# Designing a minibinder against a Paenibacillus GRAM domain-containing protein

An arginine stands out at this site on a GRAM domain-containing protein from Paenibacillus. Set in a strand, it offers a binder a positive charge, a long side chain to lean against and a backbone available for hydrogen bonding.

Target: MSWIAAQSYYKVERILTGTEMKAVKEPRQMLLYDGHLQTKRRSFPLDEVHDLSFRPMGEEGGILYVHTGHGVYAYTVPEDPAAFIEIFKQHTEAK

Starting binder: MSFREARLARRVRNQLLELFRGVPELRRYLTESYLYKIGGDQERSDKYFNKMMGLVAKVFDSKFSESQKRRIQELIQRFANLMTASD

This is the structural model for those sequences.
């Protein structure tokens, strides 16, 4: 099955040594399909996704929020996902 | 965050709250971090988590016994794993 759009994100793992916390980032992809939004561990039927929004954090990336009837899911993204969000909005409006 | 993840995080939070009984500011940062995560505000959740860790580093050796230190480290690692951004 082919996807319509892809957005890079990270799984952030925090590791405590003594009292020092370090973050380790594992690269992942979020894929927009015809009927769902797919991450490594979650599938969101598009009729359950109310919105995608972005909050910049730091210099380049930030947090991509997936707003659903079951909660708000936050994904750490390396760059502004504006293009991905626009494709999502156009796809869901055409339906 | 799933209901199961939220429930596990709440249990870990409660254990940490008990250990932080003598340090009200740690209890506040922990609580804010948890509540913002549950409310879907990862940015503010991370802010308060980082404030908590900064204060832990300052008071760790002076405020806690050795057994408490080991338990705090274990619980903070579990809490941190549950409190990261999704996936």
């Amino acid at each position: 099955m082919s996807w319509i759009a892809a957005q890079s994100y990270y799984k952030v793992e925090r590791i405590l040594t003594g009292t020092e916390m370090k973050a380790v980032k594992e690269p992942r992809q979020m894929l927009l399909y015809d009927g769902h939004l797919q991450t490594k561990r979650r599938s969101f039927p598009l009729d359950e996704v109310h919105d995608l929004s972005f909050r910049p954090m730091g210099e380049e990336g930030g947090i991509l929020y997936v707003h659903t009837g079951h909660g708000v899911y936050a994904y750490t993204v390396p760059e502004d996902p504006a293009a991905f969000i626009e494709i999502f909005k156009q796809h869901t409006e055409a339906k | 965050m799933s209901f199961r993840e939220a429930r596990l995080a709440r249990r870990v939070r409660n254990q940490l709250l008990e250990l932080f009984r003598g340090v009200p500011e740690l209890r506040r940062y922990l609580t804010e971090s948890y509540l913002y995560k549950i409310g879907g505000d990862q940015e503010r959740s991370d802010k308060y988590f980082n404030k908590m860790m900064g204060l832990v580093a300052k008071v760790f050796d002076s405020k806690f016994s050795e057994s408490q230190k080991r338990r705090i480290q274990e619980l903070i690692q579990r809490f941190a794993n549950l409190m990261t951004a999704s996936d």

That arginine is the target's R14. The 87-residue binder meets the site mainly through helices 3 and 4 and its C-terminal tail, and this starting design is the first running best. All structures here are modelled, and the binding effects are computed from them, not measured.

## 1. E5V/E43D

The binder's E5 (helix 1) forms a salt bridge with target R42, while E43 (helix 3) pairs with target R55 and touches M57. The variant is a far poorer predicted binder, with no reliable placement. Valine removes a charge, and aspartate may lack glutamate's reach.

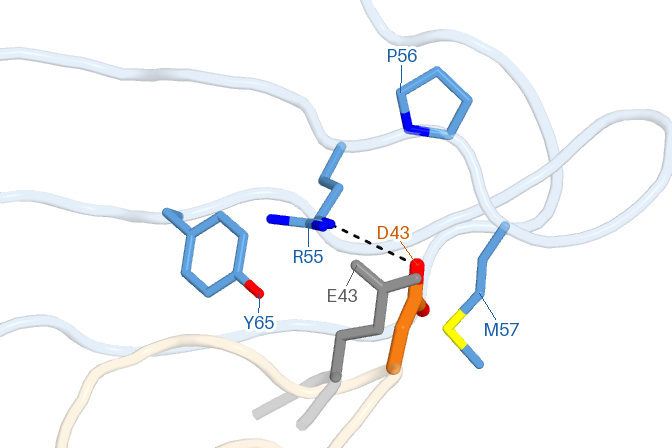
E43D, with the old side chain in gray, the new in orange, and target R55, P56, M57 and Y65 in blue. The close-ups each come from a single predicted structure, whose polar contacts are dashed; the description keeps to bonds found in a majority of the models.

## 2. D46T/N81Y

D46 in helix 3 forms a salt bridge with target R14, which N81 in helix 4 only grazes. These changes are predicted to impair binding severely. The new contacts are uncertain, but neutral threonine probably serves the arginine poorly.

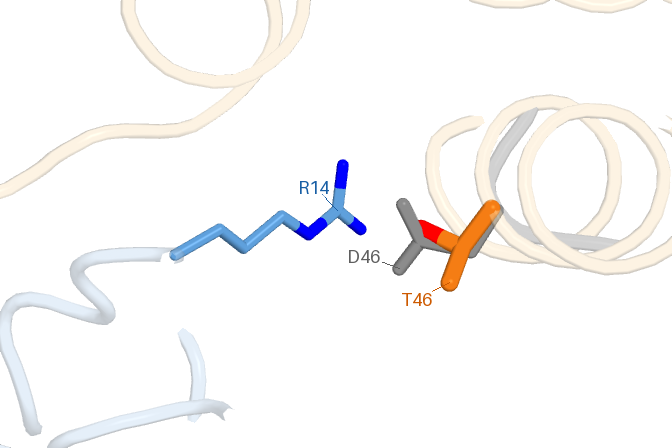
D46T beside target R14, with the variant overlaid on the earlier pose.

## 3. F49D/A85M

F49 in helix 3 rests against target R14 and M21, and the tail's A85 against target A74. The variant ranks far worse and has no convincing pose. Burying a carboxylate in place of an aromatic ring is likely costly, and methionine may crowd the tail.

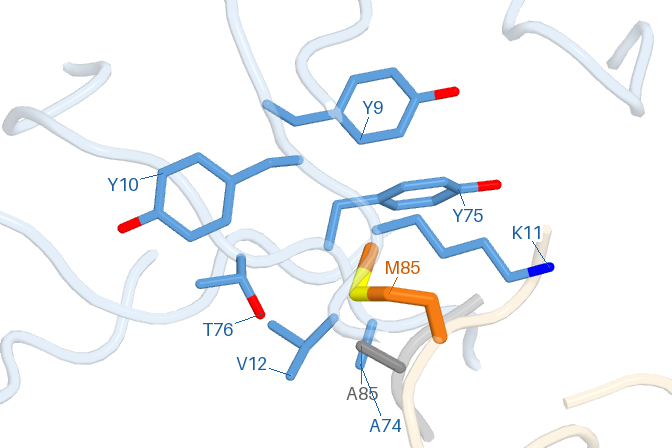
A85M among target residues including V12, A74, Y75 and T76.

## 4. Q42E/D46N

Q42 in helix 3 contacts target I63, Y65 and A74, and its backbone hydrogen-bonds to Y65. D46 pairs with target R14. The combination is expected to hurt. Its geometry is unresolved, but it plausibly puts charge beside a hydrophobic patch while removing it from the arginine's neighbourhood.

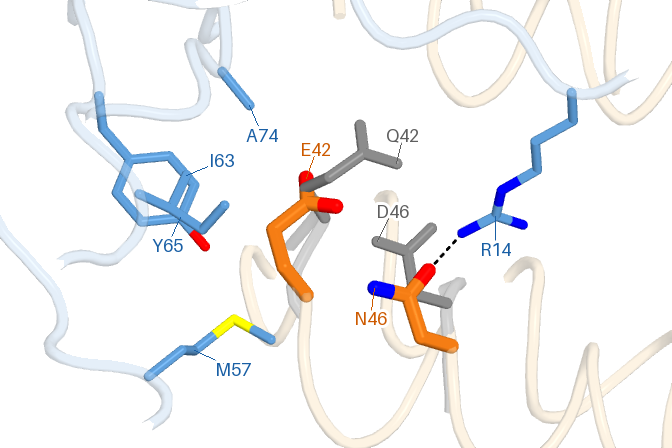
Q42E/D46N with target R14, I63, Y65 and A74.

## 5. Q42I/D87T

Q42 lies on that same patch. The terminal D87 forms a salt bridge with target R28, touches K40, and hydrogen-bonds to Y9 and the R41 backbone. Replacing both is predicted to be very harmful. Without a trustworthy pose the cause is unclear, though both replacements branch near the backbone and may fit awkwardly.

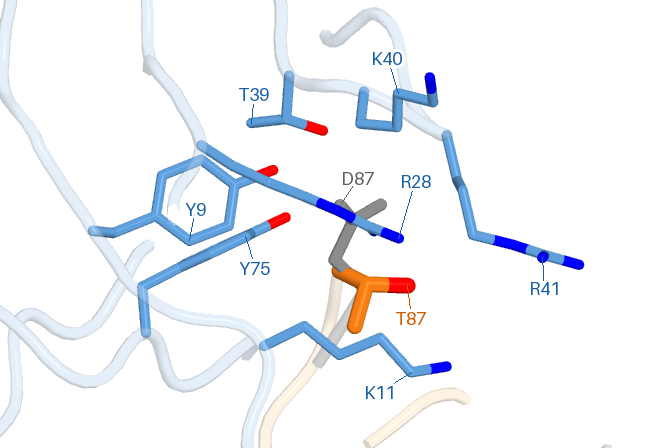
D87T near target Y9, R28, K40 and R41.

## 6. Q42N/Q77M

Q42 leans on target I63 and Y65, while Q77 in helix 4 hydrogen-bonds to the target backbone at R14 and L16. This is a poorer predicted binder, with uncertain contacts. Methionine cannot reproduce an amide's hydrogen bonds, which may contribute.

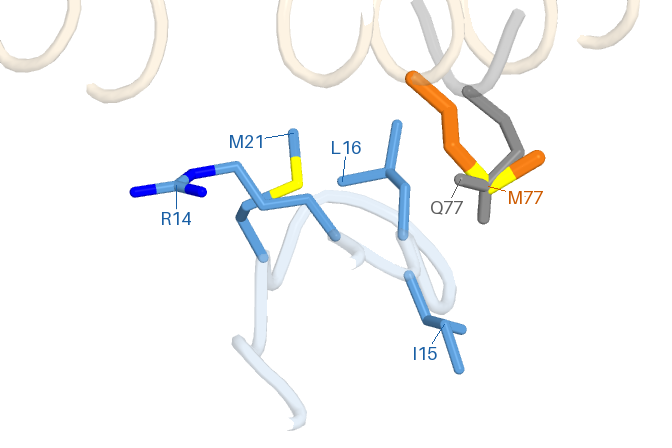
Q77M beside target R14, I15, L16 and M21.

## 7. Q42M/F60L

Both changes fall in helix 3, where Q42 meets the target's I63 patch and F60 touches target T19. The variant ranks much worse, and no dependable arrangement emerges. Both new side chains are hydrophobic, so shape may matter more than greasiness here.

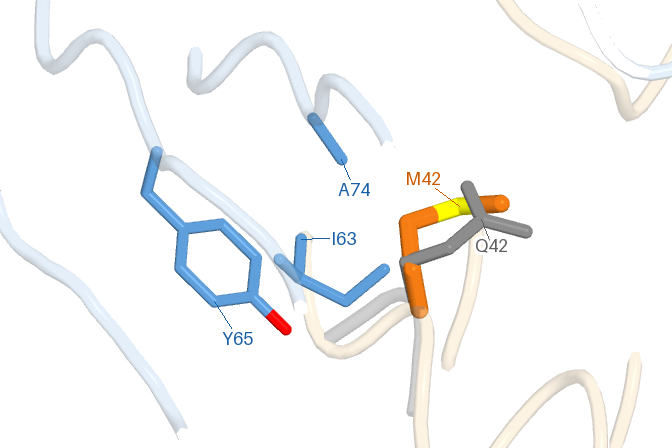
Q42M overlaid on the earlier pose, with target I63, Y65 and A74.

## 8. G40A/I76K

Loop residue G40 brushes target Y65 and V72, and I76 in helix 4 sits against target L16. The pair is expected to hurt badly. The model cannot place it reliably, but a charged lysine facing leucine is a plausible liability.

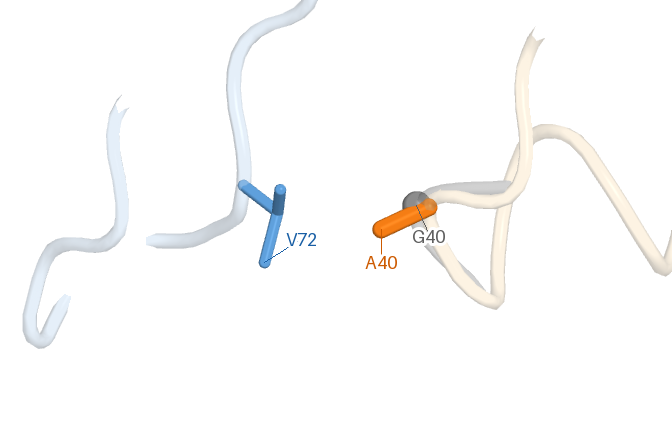
G40A near target V72, superposed on the earlier pose.

## 9. E43L/Q77F

E43 pairs with target R55, and Q77 bonds to the backbone of target R14 and L16. The changes are predicted to impair binding. New contacts remain unknown, although neither hydrophobic replacement can supply those polar interactions, a likely cost.

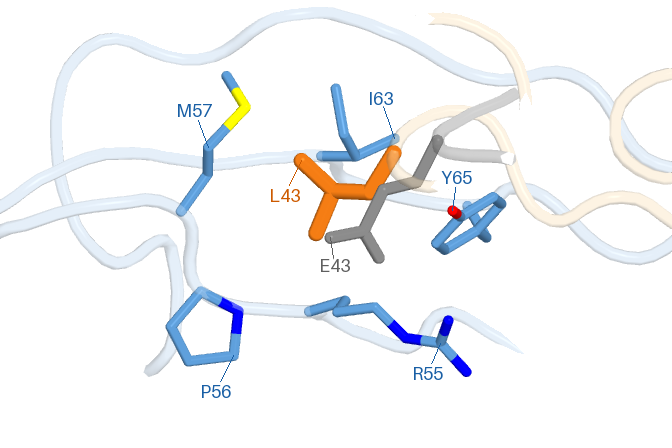
E43L with target R55, M57, I63 and Y65.

## 10. E5W/A85W

Tryptophans replace E5, the partner of target R42, and A85, which rests on target A74. The result is a much poorer predicted binder without a settled pose. Lost charge pairing or excess bulk in the tail could explain it.

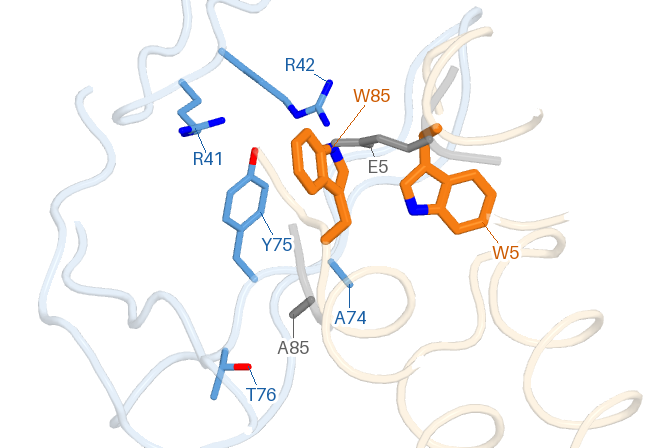
E5W/A85W overlaid on the earlier pose, near target R41, R42, A74 and Y75.

## 11. V56G/D87N

V56 in helix 3 makes slight contact with target T19, while D87 engages target Y9, R28, K40 and R41. The variant ranks far worse. No reliable contacts are available to explain why, though glycine may destabilize the helix.

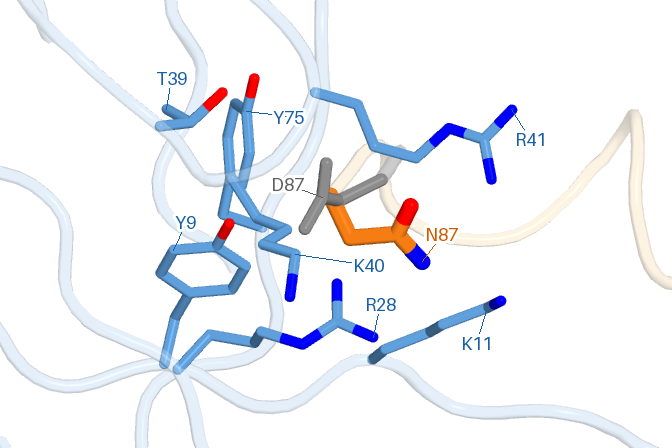
D87N among target Y9, R28, K40 and R41.

## 12. Q42D/A85I

Q42 and A85 both touch target A74, with Q42 also reaching I63 and Y65. Changing them is predicted to be harmful and leaves the pose in doubt. A short acid probably suits this nonpolar surface poorly, and isoleucine may be too bulky.

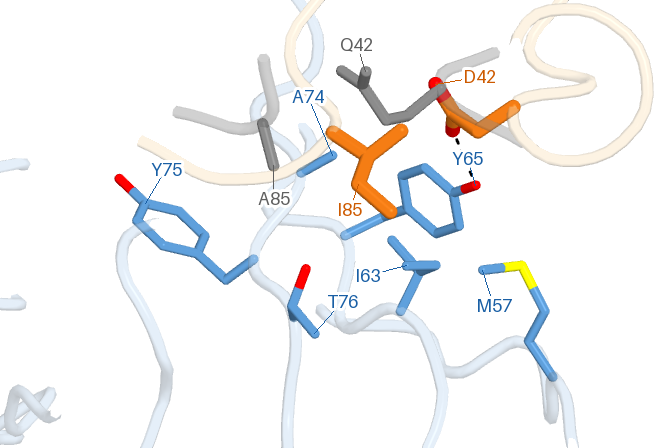
Q42D/A85I with target I63, Y65, A74 and Y75.

## 13. Q73R/T84F

Q73 in helix 4 touches target L16 and hydrogen-bonds to the G18 backbone. The tail's T84 lies against target R14. Together the changes are expected to hurt greatly. The interface is unresolved; phenylalanine might crowd R14, but the two effects cannot be separated.

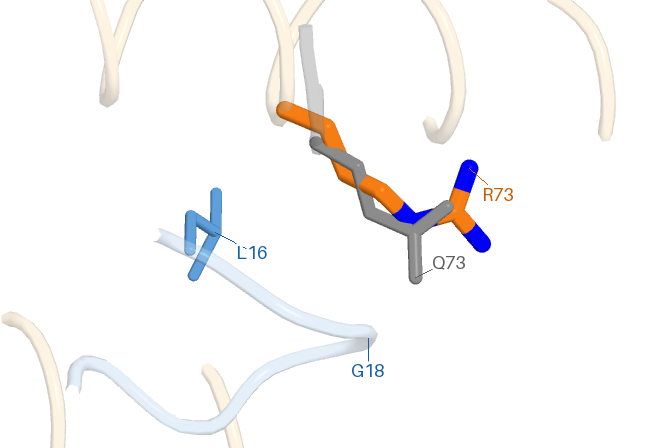
Q73R beside target L16 and G18.

## 14. D46S/F49G

D46 supplies the charge opposite target R14, and F49 covers target R14 and M21. This variant is a far poorer predicted binder. It finds no credible pose, perhaps because it gives up both charge pairing and packing around the arginine.

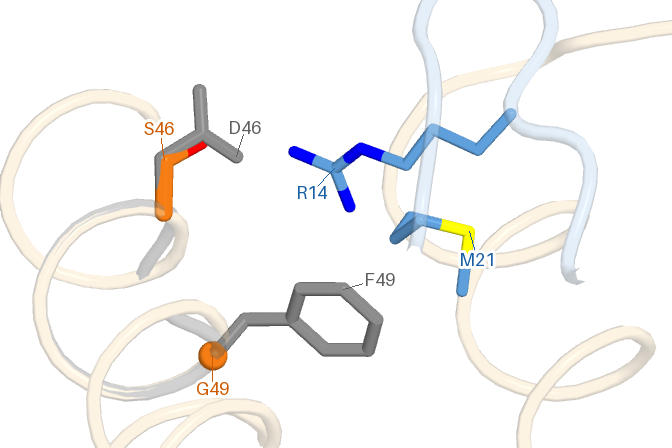
D46S/F49G superposed on the earlier pose, with target R14 and M21.

## 15. A57T/S86Y

A57 in helix 3 skims target T19. In the tail, S86 touches target Y73 and Y75 and shares a backbone-to-backbone hydrogen bond with A74. The changes are predicted to impair binding sharply. Placement is uncertain, but either larger side chain may lack room.

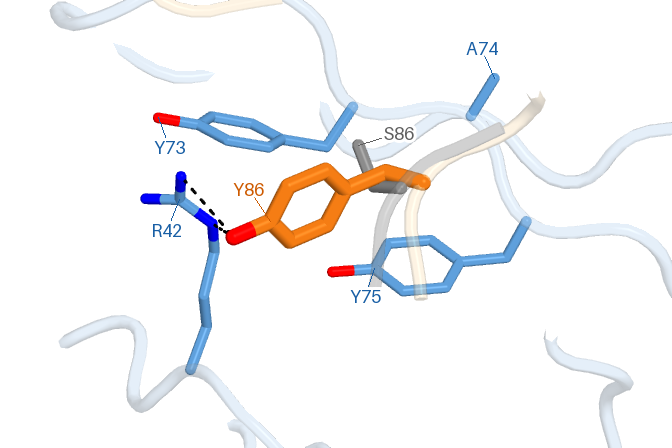
S86Y near target R42, Y73, A74 and Y75.

## 16. M53E/D87W

M53 in helix 3 contacts target M21, and D87 sits among target Y9, R28, K40 and R41. The variant ranks much worse, with no clear binding mode. A charge facing methionine and a large ring at the terminus are both possible causes.

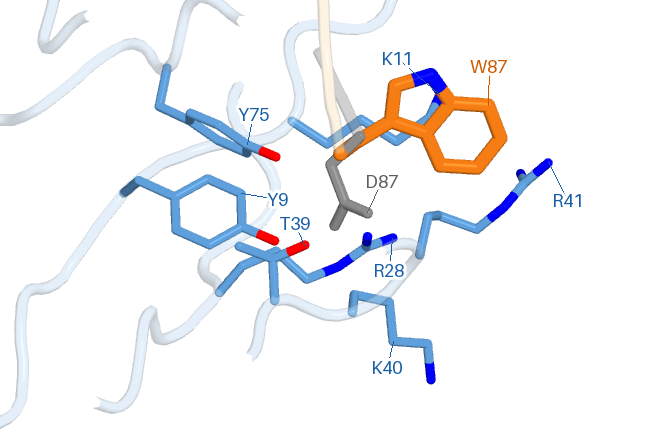
D87W with target Y9, R28, K40 and R41.

## 17. G40L/Q73R

G40 only just reaches target Y65 and V72, while Q73 contacts target L16 and the G18 backbone. The variant is a far better predicted binder and becomes the running best, so both changes carry forward.

L40 now nestles against target Y65 and V72, and its backbone hydrogen-bonds to R55 and Y65. R73 rests on target L16 and G18 without the former hydrogen bond. Elsewhere, binder F3 gains contact with target G71 and binder D41 with target R55, while Q42 leaves target A74 and M53 leaves target M21.

Leucine plausibly covers hydrophobic surface that glycine leaves bare. Q73R also appears in variant 13, so it does not guarantee a gain, but neither change is tested alone.

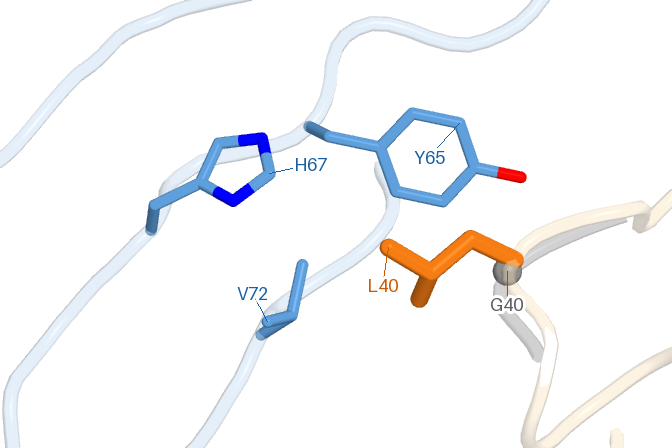
G40L with target Y65, H67 and V72, the old binder overlaid on the new pose.

## 18. A85P/D87G

In the running best, A85 touches target A74. D87 pairs with target R28, contacts K40, and hydrogen-bonds to Y9 and the R41 backbone. The changes are predicted to improve binding greatly, and both join the running best.

P85 keeps the A74 contact, G87 hydrogen-bonds through its backbone to target Y9 and R28, and binder T84 gains a hydrogen bond to target R14. Proline may stiffen the tail while glycine lets its end approach closely. In this combination, at least, the aspartate's salt bridge appears dispensable.

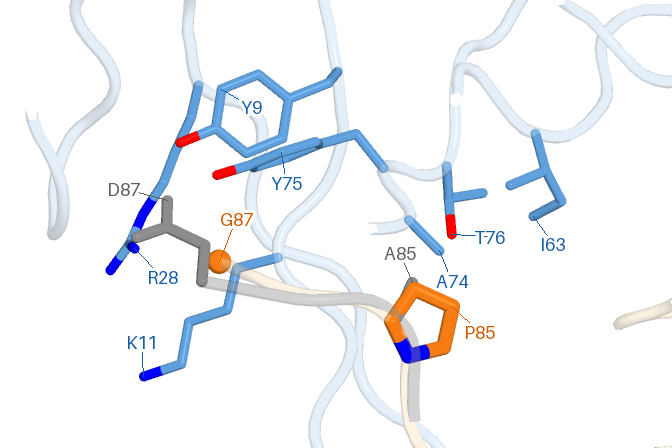
A85P/D87G with target Y9, R28, A74 and Y75.

## 19. K37E/A57Y

K37 in helix 2 lightly touches target A74, as A57 does target T19. The pair is expected to hurt severely, so the running best stands. No reliable pose emerges, and such faint original contacts explain little, though tyrosine may be too large near T19.

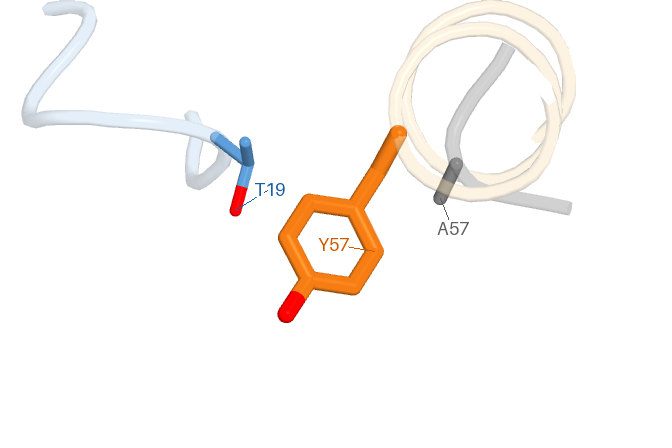
A57Y beside target T19.

## The overall best

The best design is variant 18, carrying G40L/Q73R/A85P/D87G. It ranks far better than the start and has a confidently predicted interface.

Final binder: MSFREARLARRVRNQLLELFRGVPELRRYLTESYLYKIGLDQERSDKYFNKMMGLVAKVFDSKFSESQKRRIRELIQRFANLMTPSG

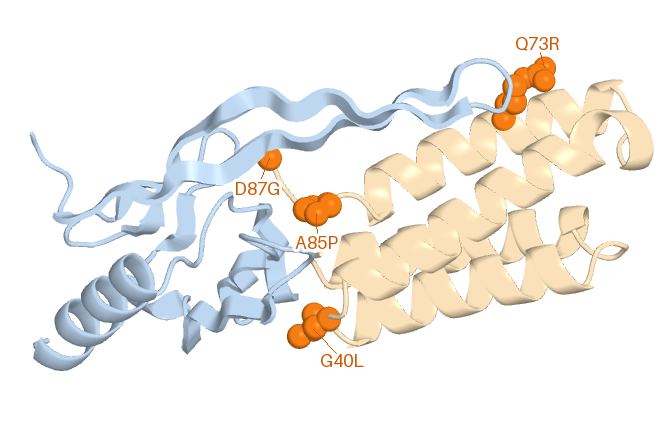
The final complex, with the target in pale blue, the binder in pale orange and side chains that differ from the start as orange spheres.

## What this target wants

Every variant contains paired changes, so single-position preferences are inferences. Around target R14, the predictions favor an acid at binder position 46, a hydrogen-bonding threonine at 84, and glutamine at 77 to meet the strand's backbone. Hydrophobic F49, F60 and I76 on the binder cover target M21, T19 and L16, respectively.

Near target Y65 and V72, they favor leucine at binder position 40, found together with arginine at 73, and retaining glutamine at 42. The favored tail is compact: P85, S86 and G87, with the last two making backbone hydrogen bonds to the target.

The predictions argue against large side chains in that tail or at position 57, charges at the binder's hydrophobic contacts, glycine within helix 3, and removing the acid that faces target R14.